Our target was an IrrE N-terminal-like domain-containing protein from Moorella, possibly just one domain of it. The site we were looking at combined helices with loops, and charged side chains with hydrophobic ones.

Here is the target sequence: MQEYIIKAVNDLVKKYNTRDPLKLAECLGIKIFHYPFRKIKGMVLEFMGRKLIGINSSLPKAEQIIIVGHEIGHDQLSPAGLGYFFMVENTCIITGSEEYRANAFTAELLLAEERPRYGQTIEEFAAELGVPPELVKIKFIK

And here is the starting binder, a nanobody: QVQLVESGGGLVQAGGSLRLSCAASGSNFAYSTAGWYRQAPGKQRELVAAISFVEHITYADSVKGRFTLSRDNAKNTVYLQMNSLKPEDTAVYYCNVRRGRDYWGQGTQVTVSS

Predicted structure:
Amino acid sequence: MQEYIIKAVNDLVKKYNTRDPLKLAECLGIKIFHYPFRKIKGMVLEFMGRKLIGINSSLPKAEQIIIVGHEIGHDQLSPAGLGYFFMVENTCIITGSEEYRANAFTAELLLAEERPRYGQTIEEFAAELGVPPELVKIKFIK
Amino acid sequence: QVQLVESGGGLVQAGGSLRLSCAASGSNFAYSTAGWYRQAPGKQRELVAAISFVEHITYADSVKGRFTLSRDNAKNTVYLQMNSLKPEDTAVYYCNVRRGRDYWGQGTQVTVSS
């Protein structure tokens, strides 16, 4: 994982003393709304100087938390600083440089203090935590 | 550092209930994986229930439907409600919190008599 992503996460955690994506969004002044989208998992956008994260309320709670972390990653790591992003149903998490950066941000935010138990496979570890194996692989396999 | 204090163990008749508590000092339970393990005599320590930082809960098959794990982040406390207890549930129960490393409580004895 690239060092600037680790630094971005560490700087936020030091500043706000939280790894909880929902609390972190609040600290960043990002408004969160929930809606039962049909195909969109989440989005982040800026409108008239205000940042918004939309989260699909039909998704399991664990996935909603992960998506908030992902959308904060887009907000924090976008080269332009401003933008809008959509995470659609069946989007592959491991492709695209922007999606990789948001996923790496999320993996570092959520998994920095986690590690597999002795003899535990990556799949078993991911299932225990309730996270996609792809996030675990980004953090622990390089 | 994290220190864990377990309570709520004891002797109970089969079919009874107990509620275990594990209070953590050093705070920041909100994004830590926490849970309960148990060890019966002559057996290896096994997972009973765990709650992850995304609030995903995993139960051992042997306790599903009988045990309920919950967490109160404001009190830095993890609870295990154990209902319909069986003699096979007899063990020392250990609280576990993961924060960079595993932290363990001293254990609390649960004994279920027939």

I number residues sequentially along each chain, without an antibody numbering scheme. Every structure and every effect I describe was computed from models of the interface, and none was measured.

At the outset, the binder's CDR1 touched the target's Arg19 and Glu114. CDR2 lay against Ala62, Ile65, Leu110 and the stretch from Ala127 to Val131, while CDR3 met Glu113, Arg115 and Arg117. Each round mutated the best binder so far, which I call the template.

We began with p.Val54Met, and predicted binding came out weaker than for the template. Val54, in CDR2, had rested against the target's Ala62 and Ile65. The methionine variant could not be placed reliably, so we had no new contacts to read. Perhaps the longer side chain fitted that surface less well than compact valine. We kept valine.

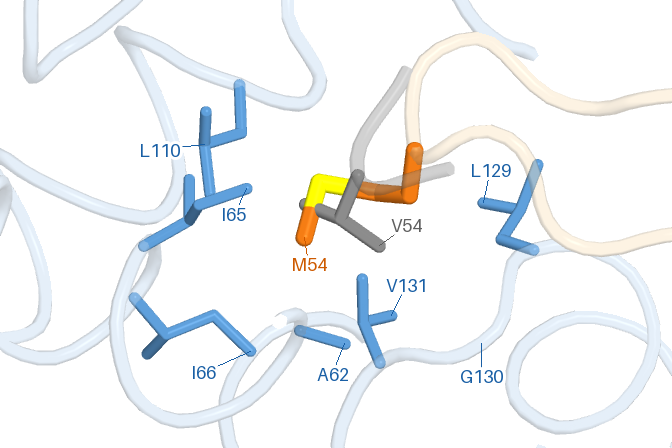
Here is p.Val54Met near target Ala62, Ile65 and Leu110, with the old side chain gray, the new one orange and target residues blue. These views use one predicted model apiece and draw its polar contacts as dashes; the description keeps to bonds found in a majority of the models.

With p.His56Ile, the modelled binder gripped the target far worse. His56, also in CDR2, had hydrogen-bonded to the backbone of target Ala127 and leaned on Leu129 and Gly130. Isoleucine has no polar group to make that bond, which may explain the loss, although the variant's pose was too uncertain to confirm it.

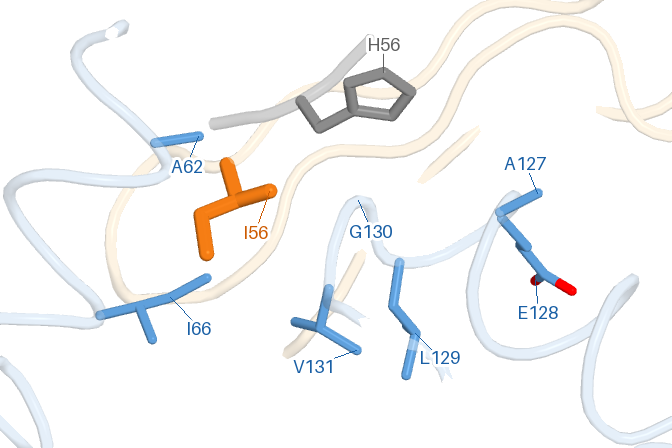
This is p.His56Ile beside target Ala127, Leu129 and Gly130.

Predicted binding after p.Tyr31Asn was on par with that of the template. In CDR1, tyrosine had lain against target Arg19, and the smaller asparagine did the same. That contact apparently did not require an aromatic ring. With nothing gained, tyrosine stayed.

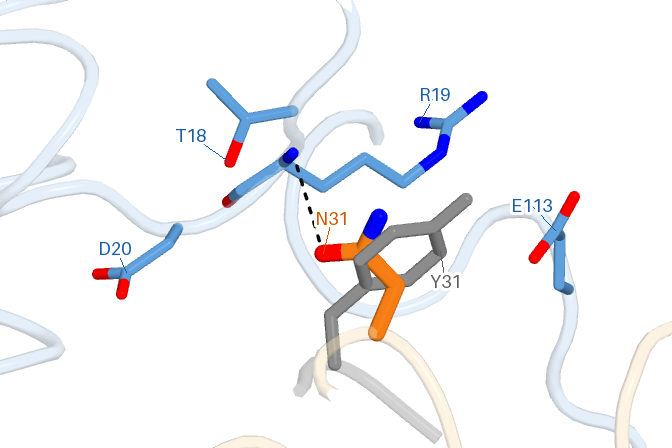
We see p.Tyr31Asn with target Thr18, Arg19, Asp20 and Glu113.

Next, p.Arg101Asp appeared to have essentially no effect on computed binding. Arg101, in CDR3, had no stable partner, whereas aspartate formed a salt bridge with target Arg115. Why no benefit? An exposed ion pair may recover little more than it costs to pull both charges out of water. The template was unchanged.

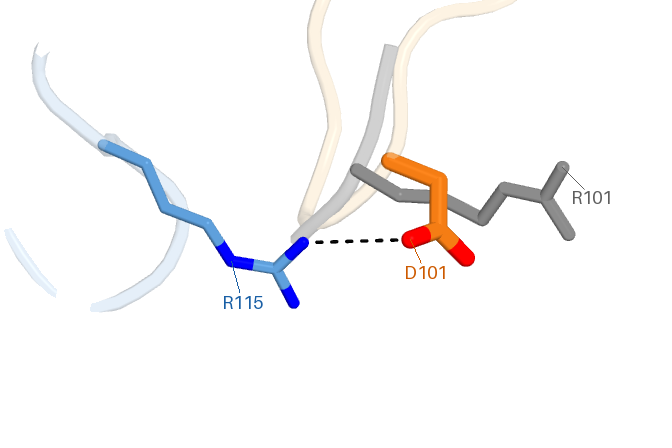
Here p.Arg101Asp appears with target Arg115.

Under p.Asn28Thr, predicted affinity held steady. Asn28, in CDR1, had only grazed target Asn17, and threonine made no lasting contact. Elsewhere, the binder's Arg99 gained a salt bridge to target Glu113, again without a net benefit. Position 28 looked peripheral, and we left it as it was.

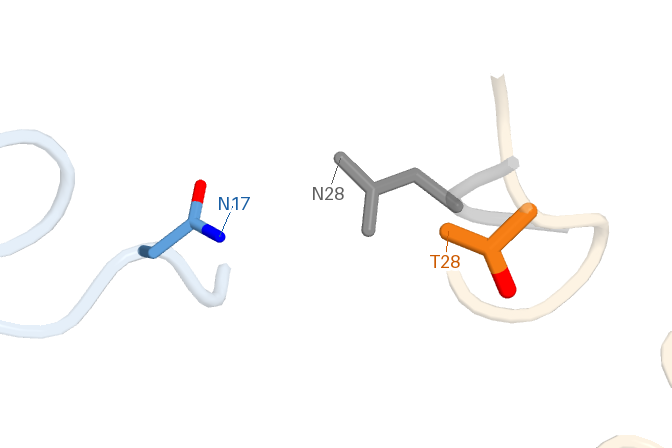
This view shows p.Asn28Thr and target Asn17.

In silico, p.Ala30Gln raised affinity greatly, and it became the template. Yet neither alanine nor glutamine at this CDR1 position contacted the target consistently. The differences lay around it. The binder's Tyr31 gained a hydrogen bond to the backbone of target Arg19, its Ser32 settled against Glu113, and its Thr33 backbone bonded to Glu114. Meanwhile its Phe53 let go of Leu111, Glu114 and Leu129. My inference is that glutamine changed how the loop sat.

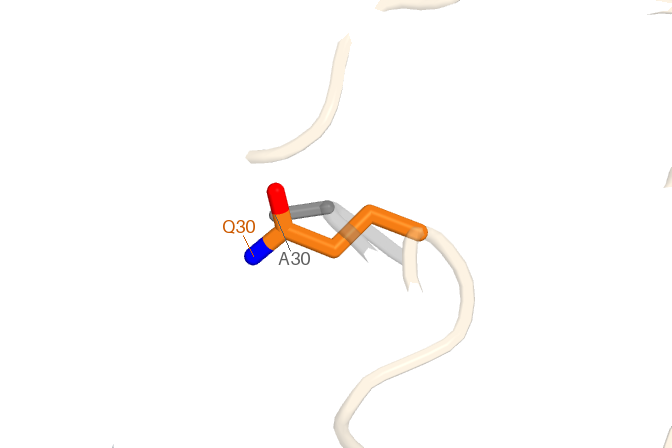
Here is p.Ala30Gln, with no target residue near enough to draw.

With p.Gly100Glu, predicted binding came out stronger, and we carried this mutation forward too. Gly100, in CDR3, had shared a backbone hydrogen bond with target Glu113, while glutamate had no regular partner. Instead, the binder's Arg99 paired backbone to backbone with target Arg115, its Ser32 reached Glu114, and its Phe53 reached Asp20. Replacing flexible glycine may have favored a different loop shape, but the new side chain's contacts did not explain the gain.

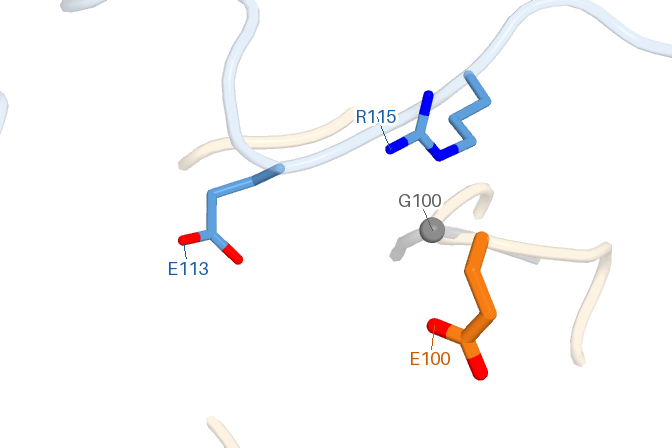
We see p.Gly100Glu alongside target Glu113 and Arg115.

With p.Tyr31Arg + p.Phe53Leu + p.Glu55Gln, the binder was predicted to grip better, and all three entered the template. In CDR1, Tyr31 had touched target Thr18, Arg19 and Glu113 and bonded to the Arg19 backbone. Arginine lay along Val13 and Thr18, hydrogen-bonded to Asn17 and formed a salt bridge with Glu113, though it also approached the like-charged Arg19.

In CDR2, Leu53 kept phenylalanine's contacts with target Arg19 and Leu110 but dropped Asp20. Gln55 gave up glutamate's salt bridge to target Lys61, while resting against Lys61 and Ile65. The binder's Gln30 now engaged target Thr18 and the Arg19 backbone, although some contacts went, including the hydrogen bond from framework Tyr37 to target Arg117. Since the mutations arrived together, I cannot credit any one of them.

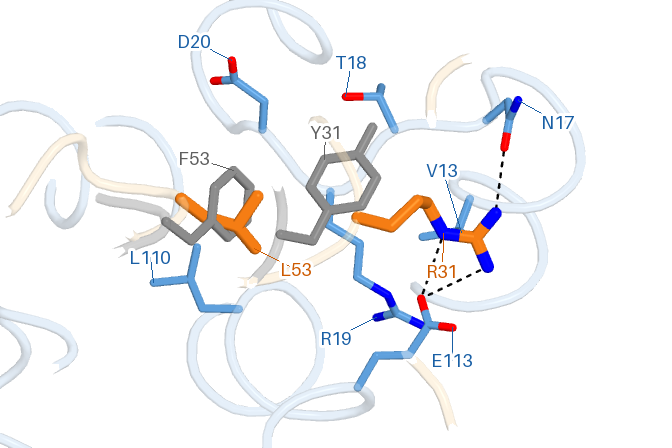
This shows p.Tyr31Arg + p.Phe53Leu among target Val13, Asn17, Thr18, Arg19, Leu110 and Glu113.

Computed binding after p.Gln30Ala was worse than that of the template. Alanine preserved the backbone hydrogen bonds to target Arg19 and Asp20, but lost glutamine's packing and hydrogen bond with Thr18. The binder's Arg98 also lost a backbone bond to target Arg115. So glutamine was favored over alanine in both settings, and here its side chain seemed to contribute directly. It stayed.

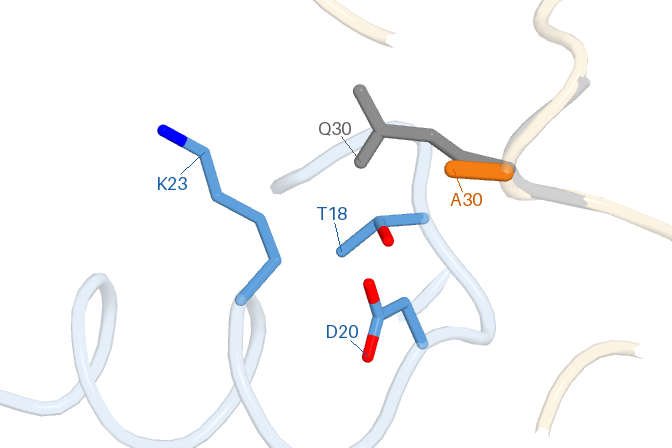
Here p.Gln30Ala is drawn with target Thr18, Asp20 and Lys23.

Then p.Ser32Gly appeared to leave modelled binding about where it was. Serine, in CDR1, had sat against target Glu113, while glycine merely brushed Glu114. The binder's Arg98 and Arg99 also shed contacts with target Arg115 and Glu113, respectively. The serine side chain seemed to add little, but removing it brought no advantage, so we retained it.

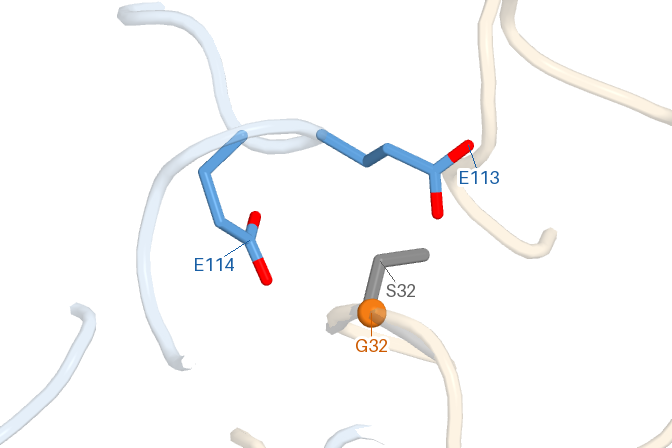
This is p.Ser32Gly next to target Glu113 and Glu114.

Under p.Arg98Asp, predicted affinity went down sharply. Arg98, in CDR3, had formed salt bridges with target Glu114 and Glu128 and hydrogen-bonded with Arg115, despite the nearby positive charge of Arg117. Aspartate held on to none of these, and the binder's Asp102 lost its salt bridge to target Arg115 too. A short, negative side chain was presumably a poor substitute for a long, positive one reaching those glutamates.

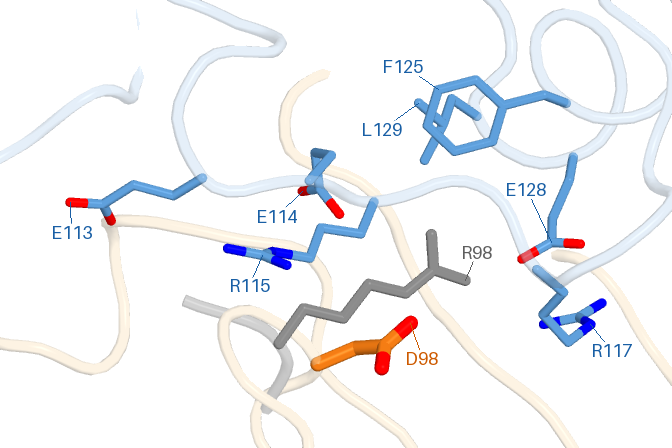
We see p.Arg98Asp with target Glu114, Arg115, Arg117 and Glu128.

In silico, p.Ser52Phe lowered affinity by a wide margin. Ser52, in CDR2, had nestled against target Leu129 and hydrogen-bonded to its backbone. Phenylalanine removed the hydroxyl and added a bulky ring where there was probably little room. That remains a guess, because no trustworthy pose emerged.

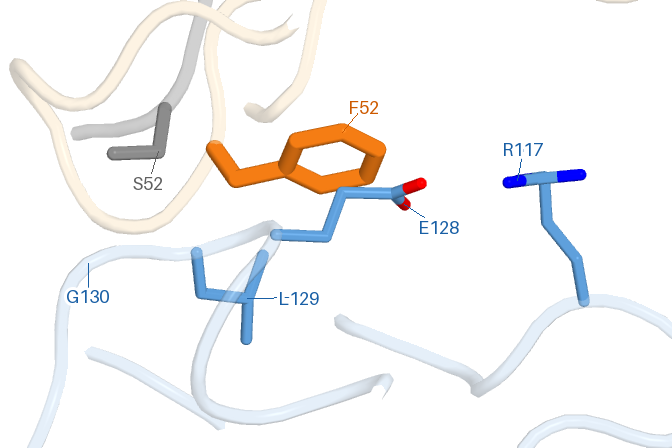
Here is p.Ser52Phe, laid onto the earlier design's pose, near target Glu128, Leu129 and Gly130.

With p.Arg99Asp, predicted binding came out much weaker. Arg99, in CDR3, had engaged target Glu113 through packing, a salt bridge and a backbone hydrogen bond, and its backbone had also bonded to Arg115. Aspartate lost these and put a negative charge near Glu113. The binder's Glu100 picked up a backbone bond to that glutamate, but its Arg31 lost its salt bridge there, along with packing on target Val13 and Thr18. Repulsion may have unsettled both loops.

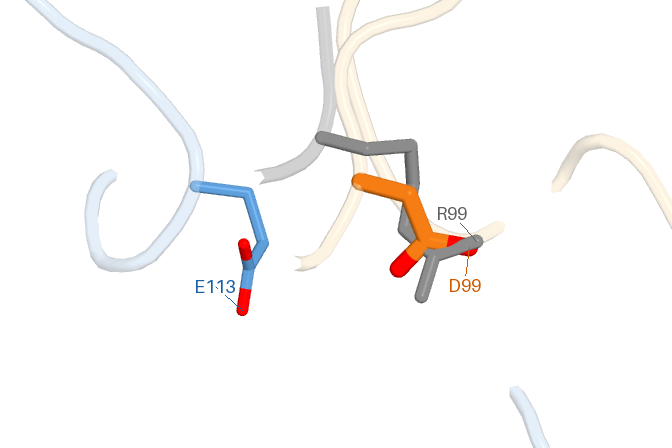
This view shows p.Arg99Asp and target Glu113.

With p.Leu53Ala, the modelled binder gripped far worse. Leucine had packed against target Arg19 and Leu110, whereas alanine scarcely reached Leu110. The binder's Gln30 also came away from target Thr18 and the Arg19 backbone. New contacts, including binder Val54 with target Val131, did not compensate. Hydrophobic bulk here, which phenylalanine had also supplied, probably filled the interface and helped seat CDR1.

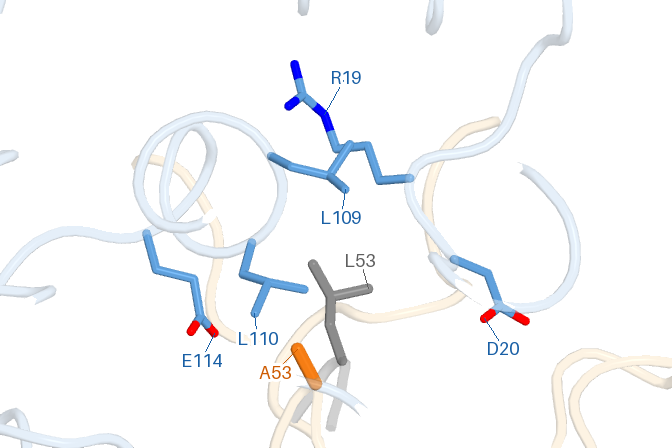
Here p.Leu53Ala appears with target Arg19, Leu110 and Glu114.

Predicted binding after p.Arg99Gln was on par with that of the template, so arginine stayed. Glutamine kept the backbone bond to target Arg115 but gave up arginine's contacts with Glu113. The binder's Arg101 gained a backbone bond to target Arg115, and its Thr58 stopped packing against Glu128. Compare this with aspartate at the same position. The salt bridge was apparently dispensable, and the earlier damage more likely came from introducing a short, negative side chain.

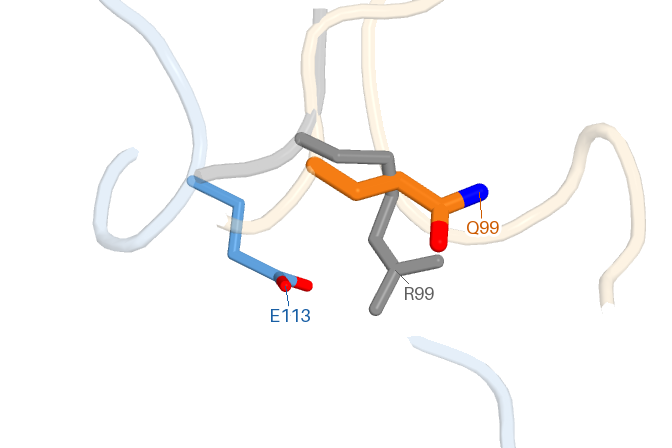
We see p.Arg99Gln beside target Glu113.

The combination p.Gln30Arg + p.Ser32Asn + p.Thr58Asp appeared to impair computed binding severely. In CDR1, Gln30 had held target Thr18 and the backbone of Arg19 and Asp20, and Ser32 had touched Glu113. In CDR2, Thr58 had rested on target Glu128 and bonded to its backbone. An aspartate there might have repelled Glu128, but with simultaneous changes and no dependable pose, I cannot assign the blame.

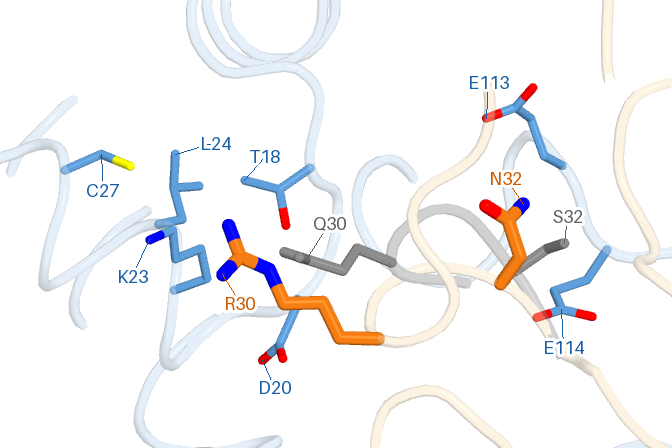
This shows p.Gln30Arg + p.Ser32Asn, laid onto the earlier design's pose, near target Thr18, Asp20, Lys23 and Glu113.

Under p.Asp102Leu, predicted affinity went down steeply. Asp102, in CDR3, had formed a salt bridge with target Arg115, which leucine cannot do. The variant could not be positioned with confidence, so the cause was uncertain. Losing the charge pair may have mattered, or the aspartate may have supported the loop's shape.

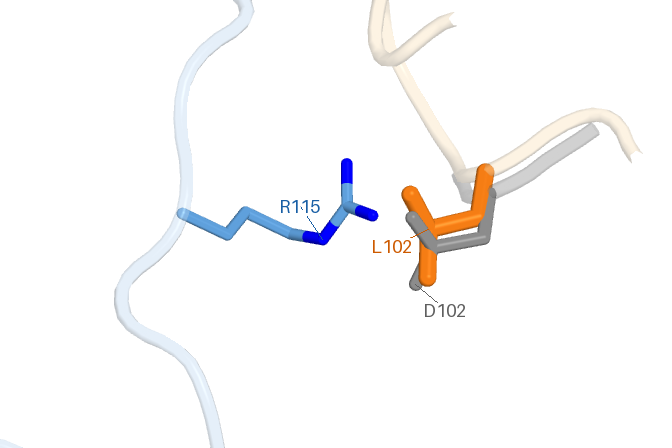
Here is p.Asp102Leu, laid onto the earlier design's pose, with target Arg115.

That left, as our best design, the binder carrying p.Ala30Gln + p.Tyr31Arg + p.Phe53Leu + p.Glu55Gln + p.Gly100Glu. Its predicted binding was far better than at the start, and its interface was modelled with confidence.

Here is its sequence: QVQLVESGGGLVQAGGSLRLSCAASGSNFQRSTAGWYRQAPGKQRELVAAISLVQHITYADSVKGRFTLSRDNAKNTVYLQMNSLKPEDTAVYYCNVRRERDYWGQGTQVTVSS

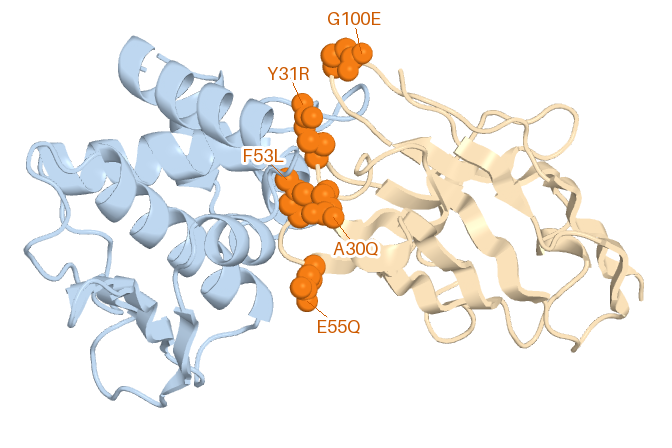
This is the whole final complex, with the target pale blue, the binder pale orange and the side chains that differ from the start as orange spheres.

So what did this target want from a binder? In CDR1, the predictions favored glutamine at position 30, beside target Thr18. Arginine at 31 reached target Asn17 and Glu113, though it was favored only together with Leu53 and Gln55. Positions 28 and 32 tolerated the single changes we tried.

In CDR2, they favored a close fit: small, polar Ser52 and hydrogen-bonding His56 against the target backbone at Leu129 and Ala127, a sizeable hydrophobic residue at 53 against Arg19 and Leu110, and compact Val54 against Ala62 and Ile65. In CDR3, they favored Arg98 reaching target Glu114 and Glu128, and Asp102 facing Arg115. Position 99 accepted arginine or glutamine, and glutamate was preferred to glycine at 100, for reasons that stayed unclear.

The predictions argued against aspartate at binder positions 98 and 99, a bulky ring at 52, alanine at 53, methionine at 54, and nonpolar replacements at 56 and 102. And they did not reward salt bridges as such: adding one at 101 or removing one at 99 made little difference, so each charge had to be judged by its surroundings.